# Nanobody variants against a Brevibacillus DUF2283 domain-containing protein

Target, the DUF2283 domain-containing protein: MDIHNHAALMEILEKAYVNQQVQITYTDWEGDEQEDEVVTTFRGTLLGVSLVDNEFEEKDLALRFLEDDDEVELLMEIPADEQDLGVSEEQLVRIFGTEAELVLAK

Starting nanobody binder, numbered sequentially: QLQLVESGGGLVQAGGSLRLSCTASGSSYKMGWFRQGPGKEREFVASIRWKSGNTYYVDSVKGRFTISRDNAKNTLYLQMNSLKSEDTAVYYCAARIKTRSSSETHWGKGTRVTVSS

Structure prediction before any mutation:
Amino acid sequence: MDIHNHAALMEILEKAYVNQQVQITYTDWEGDEQEDEVVTTFRGTLLGVSLVDNEFEEKDLALRFLEDDDEVELLMEIPADEQDLGVSEEQLVRIFGTEAELVLAK
Amino acid sequence: QLQLVESGGGLVQAGGSLRLSCTASGSSYKMGWFRQGPGKEREFVASIRWKSGNTYYVDSVKGRFTISRDNAKNTLYLQMNSLKSEDTAVYYCAARIKTRSSSETHWGKGTRVTVSS
């Protein structure tokens, strides 16, 4: 199922993924000083999500996870345009950021 | 710590052109121009991504304004053509610094652009 608006994305995350243990794959196309692309993977429970406007006319998608006993926060910029925000499957959601991609798999 | 210094503002007649510059003291993954007109809130004008070079513009300036950067001089530019009285504003350079879990926007002090009819 294609995700075309911010409200639908947030509903999927809040209702199907919050309080679920997931495998996280975050791919940052900006990378770091040594690499053009950085991939972060971990396994954790999604504690909460928020979506807030930023000054650059995008939105900040913020996610909080519990990895073992540690809280891990992740922030991804997503388009303000409500087109092609992601794909939801029964056990997986793929979210398209402006410079990154986030996959949560149950 | 990141310092942003704008220049190039001034008085120009409608239909004219100006080029704004912003020299940065360090690197940023995204930089942009914003403006604040009299009695208005600050609004987004244009941005550019450091690595990809992707540009974004507010609709009211598309086709008239061009954002660009010079990597060797660590300088951001805004070429403004076909200026209109509604472009009158203080123009601010901005840089976004982001970690995985947080973000922060750094602002310059601004340069004034006045477009007379």

All structures and binding effects described here come from computer prediction, not from laboratory measurement.

## Around the target's Phe56

What does asparagine do in place of the binder's Gly32, which only grazes the target's Phe56?

Prediction: It diminishes binding relative to the starting design, which remains the parent (the best design so far). The mutant cannot be docked reliably, so its contacts are unknown.

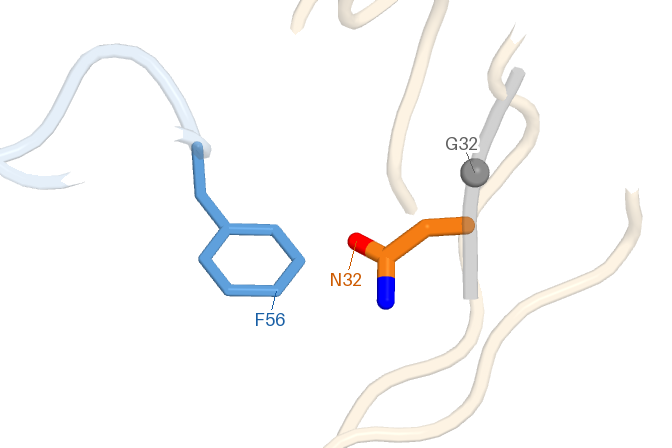
Asparagine (orange) in place of the binder's Gly32 (gray), with the target's Phe56 (blue). Only one of the repeated predictions is pictured each time, with dashes for its possible hydrogen bonds; the description keeps to bonds found in a majority of the models.

The binder's Arg96 rests on the target's Asn54 and Phe56 and forms salt bridges with Asp60 and Glu77. What if tyrosine takes its place?

Prediction: Binding is about the same, and the parent stays. Tyrosine keeps the packing and hydrogen-bonds to Asp60. New hydrogen bonds from the binder's Lys98 and Ser103 may offset the lost salt bridges.

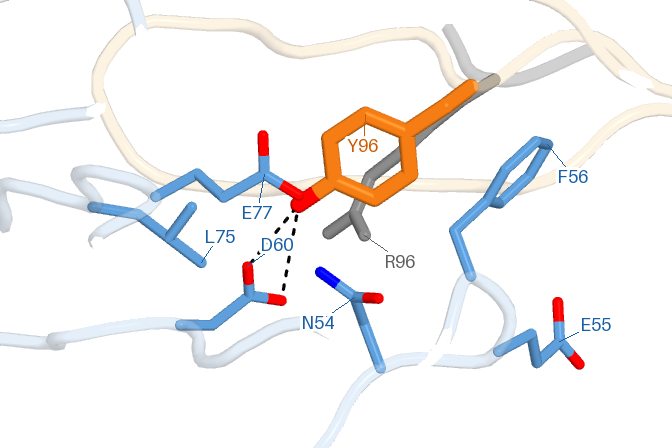
Tyrosine in place of Arg96, with the target's Asn54, Phe56, Asp60 and Glu77.

How does tyrosine fare in place of the binder's Gly32, beside the target's Phe56?

Prediction: Binding diminishes. No dependable complex emerges, possibly because there is no room for a ring here.

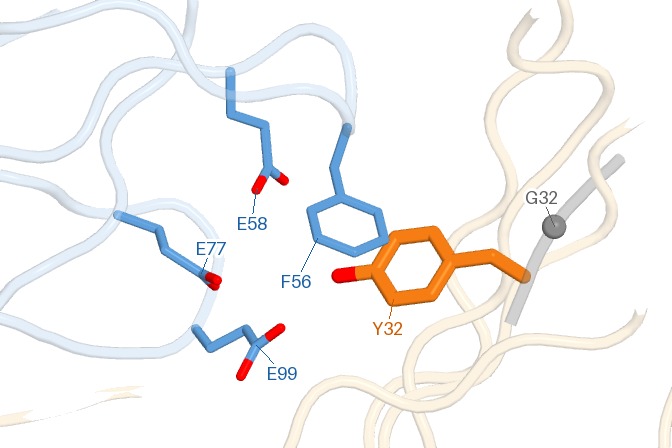
Tyrosine in place of Gly32, with the target's Phe56, Glu58, Glu77 and Glu99.

And isoleucine in place of that same Gly32?

Prediction: This mutant diminishes binding greatly, and its placement is also uncertain. Polar, aromatic and aliphatic replacements all do worse, suggesting that the site needs glycine's small size or backbone flexibility.

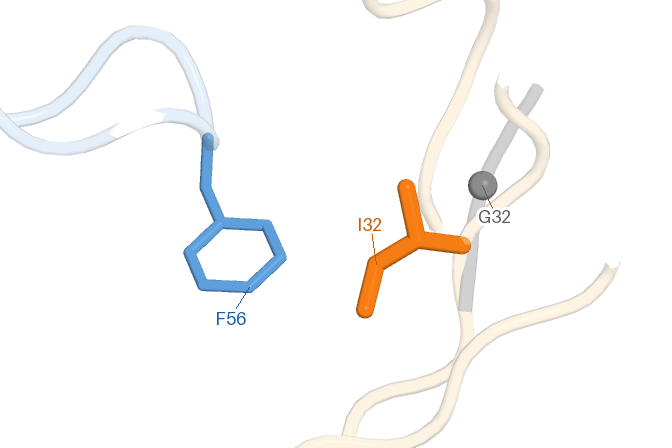
Isoleucine in place of Gly32, with the target's Phe56.

## Along the target's Val72 to Glu77 strand

The binder's Ser101 lies against the target's Glu73. What happens with valine in its place?

Prediction: Binding hardly changes. Valine only brushes Glu73, so close contact there may matter little.

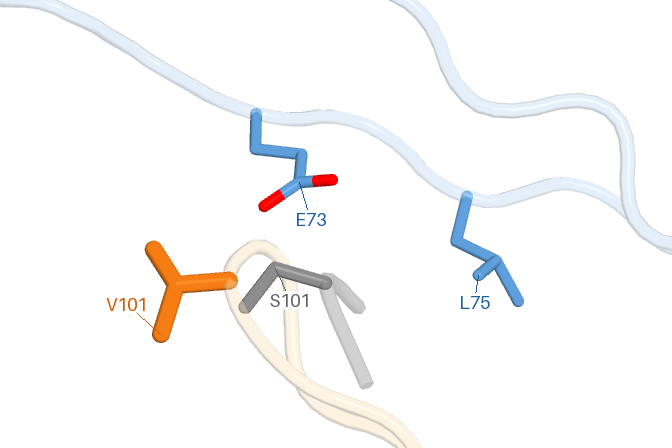
Valine in place of Ser101, with the target's Glu73 and Leu75.

What about valine in place of the binder's Ser103, which scarcely reaches the target's Asp60 and Leu75?

Prediction: The mutant is level with the parent. Valine settles against Leu75, but the binder's Arg100 loses its backbone hydrogen bond to that residue, and the two effects may cancel.

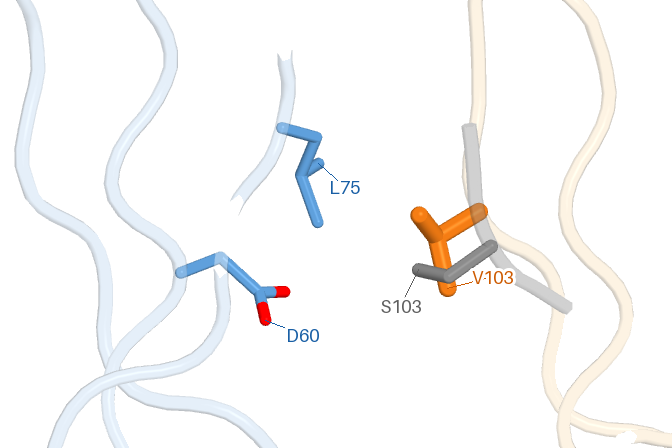
Valine in place of Ser103, with the target's Asp60 and Leu75.

What follows from tyrosine in place of the binder's Ser101, next to the target's Glu73?

Prediction: Binding is largely unchanged, and the starting design remains the parent. The ring covers the target's Val72 as well as Glu73, a gain perhaps balanced by lost contacts with the target's Glu58 and Glu77.

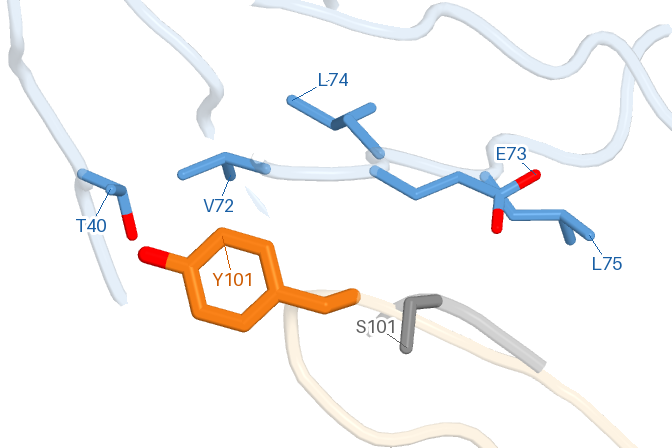
Tyrosine in place of Ser101, with the target's Thr40 and Val72 to Leu75.

## The acidic surface around the target's Glu77 and Asp60

The binder's Arg49 forms salt bridges with the target's Glu77 and Glu99. What does tyrosine do in its place?

Prediction: It boosts binding greatly, and this mutant becomes the parent. Tyrosine hydrogen-bonds to the target's Glu77 and Thr98 and leans on the latter. Even among acidic residues, a rigid ring with a hydroxyl may fit better than a flexible, positively charged chain.

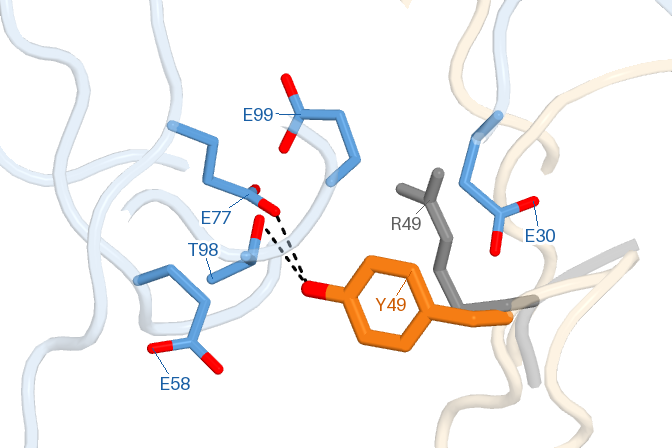
Tyrosine in place of Arg49, with the target's Glu77, Thr98 and Glu99.

How does leucine fare in place of the binder's Ser103, still at the fringe of the target's Asp60 and Leu75?

Prediction: Binding holds steady, so serine stays. Leucine presses against the target's Asp60, Leu75 and Met76, but as with valine, more contact here brings no evident benefit.

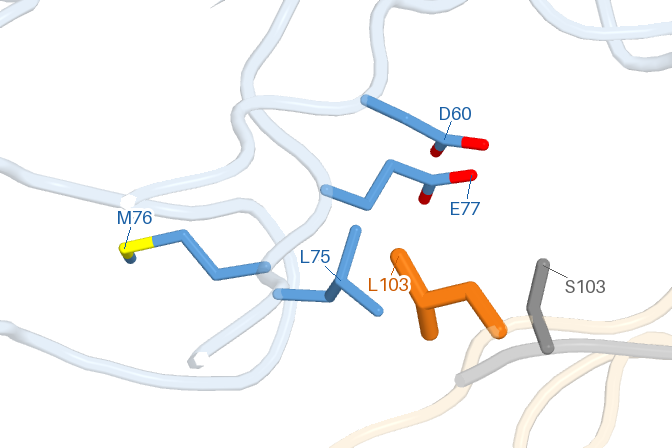
Leucine in place of Ser103, with the target's Asp60, Leu75 and Met76.

The binder's Tyr29 now sits against the target's Glu30 and Glu99. What if histidine takes its place?

Prediction: The replacement boosts binding and joins Tyr49 in the parent. Histidine keeps the Glu30 contact and hydrogen-bonds to the target's Glu77, while the binder's Lys30 regains a salt bridge with the target's Glu58. The smaller ring may let this polar cluster fit together better.

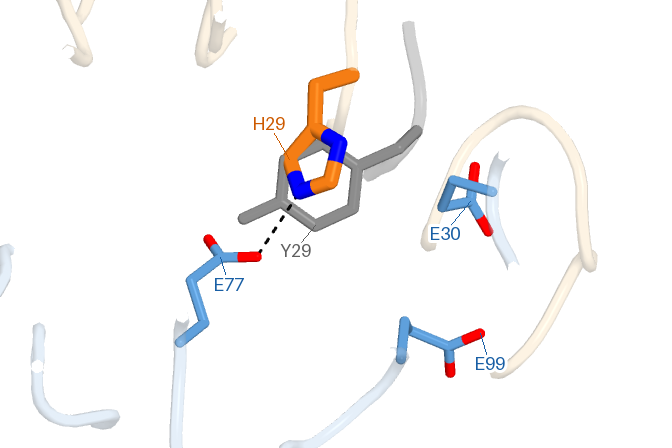
Histidine in place of Tyr29, with the target's Glu30, Glu77 and Glu99.

What comes of aspartate in place of the binder's Ser103, with its faint contact to the target's Asp60 and Leu75?

Prediction: Binding diminishes. The new carboxylate lies close to Asp60, and since valine and leucine are tolerated, repulsion between negative charges is a likelier cause than size.

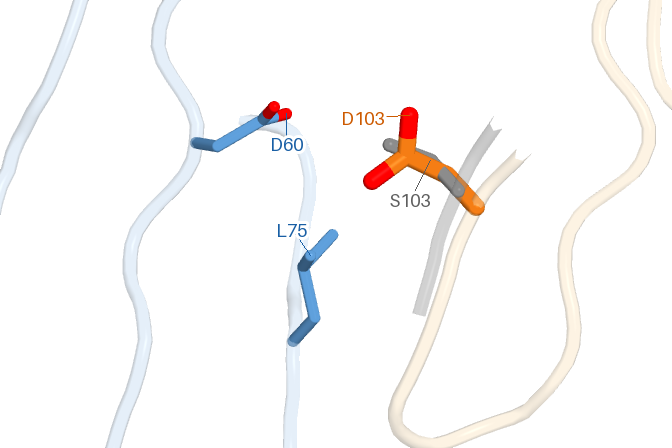
Aspartate in place of Ser103, with the target's Asp60 and Leu75.

What about tryptophan in place of the binder's Arg96, which still engages the target's Asn54, Phe56, Asp60 and Glu77?

Prediction: Binding diminishes sharply, and no trustworthy arrangement of the complex is found. Tyrosine does without the positive charge at no clear cost, so tryptophan's bulk or shape is probably the trouble.

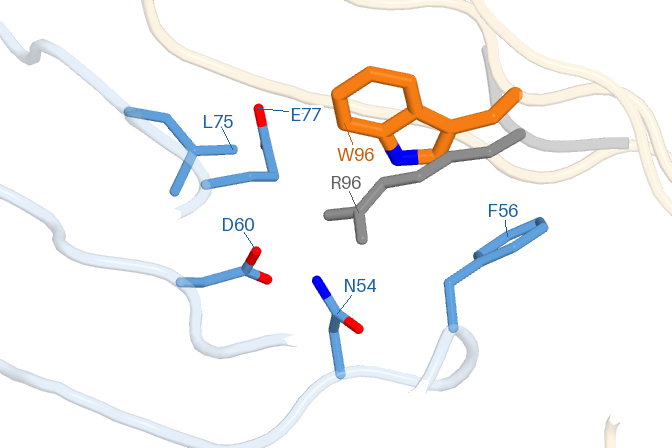
Tryptophan in place of Arg96, with the target's Asn54, Phe56, Asp60 and Glu77.

The binder's Tyr49 now hydrogen-bonds to the target's Glu58 and Glu77 and also touches Glu30, Thr98 and Glu99. How does histidine do in its place?

Prediction: It diminishes binding. Only the hydrogen bond to Glu58 survives, and the binder's Lys51 and Ser52 lose hydrogen bonds to Glu30. Histidine seems too short to span the site.

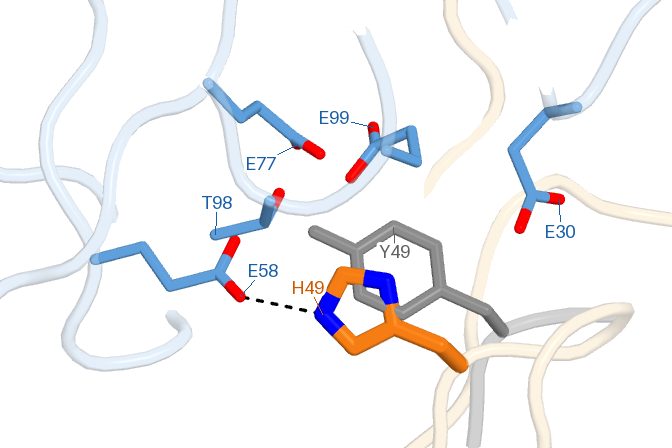
Histidine in place of Tyr49, with the target's Glu30, Glu58, Glu77, Thr98 and Glu99.

## The binder's loop beside the target's Leu75

What does arginine do in place of the binder's Ser102, which just skims the target's Leu75?

Prediction: There is no appreciable change, and serine stays. Arginine makes equally little contact, suggesting that this side chain points away from the interface.

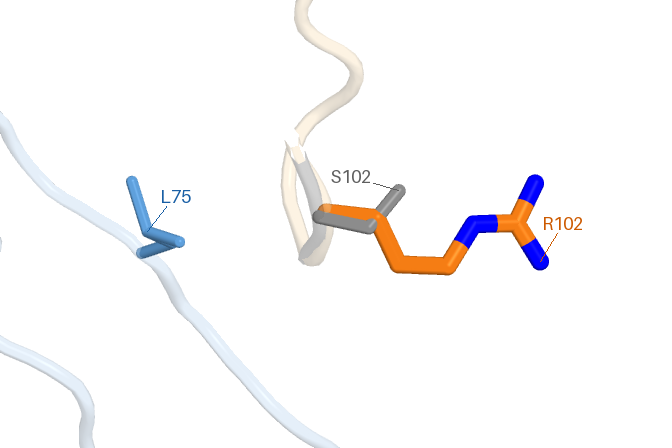
Arginine in place of Ser102, with the target's Leu75.

The binder's Arg100 lies across the target's Tyr26, Thr40 and Leu74, and its backbone hydrogen-bonds to that of Leu75. What if phenylalanine takes its place?

Prediction: Binding gets a boost, making this mutant the parent. Phenylalanine keeps all those contacts and adds the target's Glu73. This fairly nonpolar patch probably suits an aromatic ring better than a charged group.

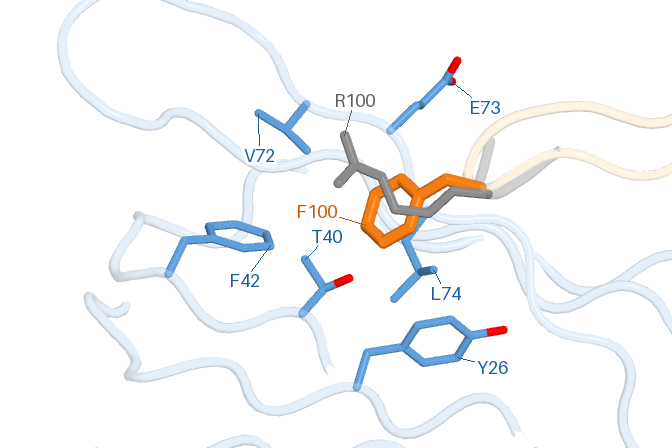
Phenylalanine in place of Arg100, with the target's Tyr26, Thr40, Glu73 and Leu74.

## Near the target's Glu58 and Phe56

What happens with asparagine in place of the binder's Tyr49, whose contacts include hydrogen bonds to the target's Glu58 and Glu77?

Prediction: Binding diminishes, and tyrosine stays. Asparagine touches and hydrogen-bonds to the target's Glu99 alone. Like histidine, it appears to lack the reach to join Glu58 and Glu77.

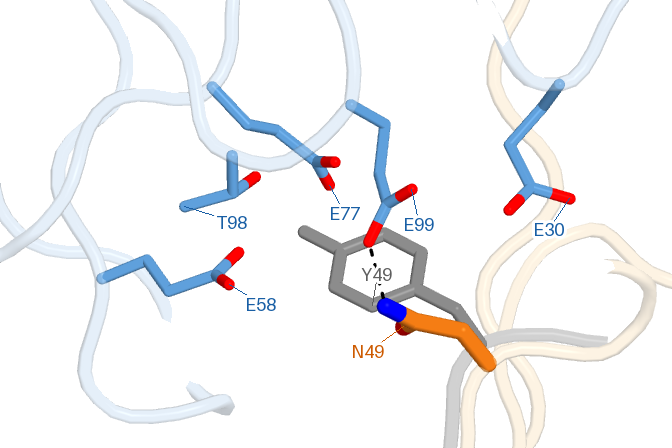
Asparagine in place of Tyr49, with the target's Glu58, Glu77 and Glu99.

How does tyrosine fare in place of the binder's Ala94, which lightly contacts the target's Phe56?

Prediction: This replacement greatly diminishes binding. The ring does meet Phe56, but the binder's Ser47 loses contact with that residue, and its Tyr49 no longer nestles against the target's Glu58 and Glu77. The added bulk may push the interface out of position.

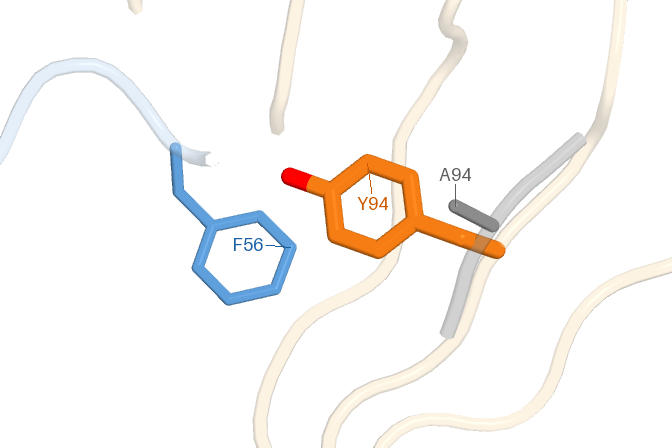
Tyrosine in place of Ala94, with the target's Phe56.

## The whole interface

The best design carries histidine in place of Tyr29, tyrosine in place of Arg49 and phenylalanine in place of Arg100. Together they are predicted to boost binding greatly over the start, with a confidently modelled interface.

Final nanobody: QLQLVESGGGLVQAGGSLRLSCTASGSSHKMGWFRQGPGKEREFVASIYWKSGNTYYVDSVKGRFTISRDNAKNTLYLQMNSLKSEDTAVYYCAARIKTFSSSETHWGKGTRVTVSS

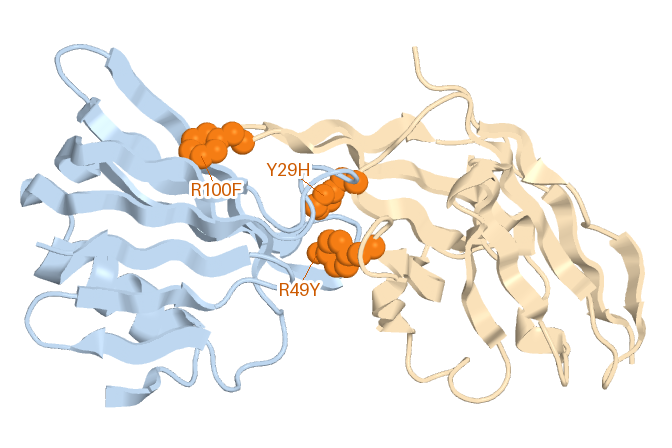
The final complex, with the target pale blue, the binder pale orange and side chains that differ from the start as orange spheres.

The predictions favor a binder that surrounds the target's Phe56 with its own Lys30, Phe34, Phe44, Ser47 and Arg96. At the target's Glu58 and Glu77, they favor salt bridges from the binder's Lys30 alongside hydrogen-bonding rings: tyrosine at 49 above all, and histidine at 29. Binder position 96 accepts arginine or tyrosine. Position 100 does better with phenylalanine, its backbone paired with the target's Leu75, while positions 101 to 103 gain nothing from the larger side chains tried.

The binder changes to avoid, by these predictions, are added side chains at Gly32, a bulky ring at 94, tryptophan at 96, shorter polar residues in place of Tyr49, and a negative charge at 103 beside the target's Asp60.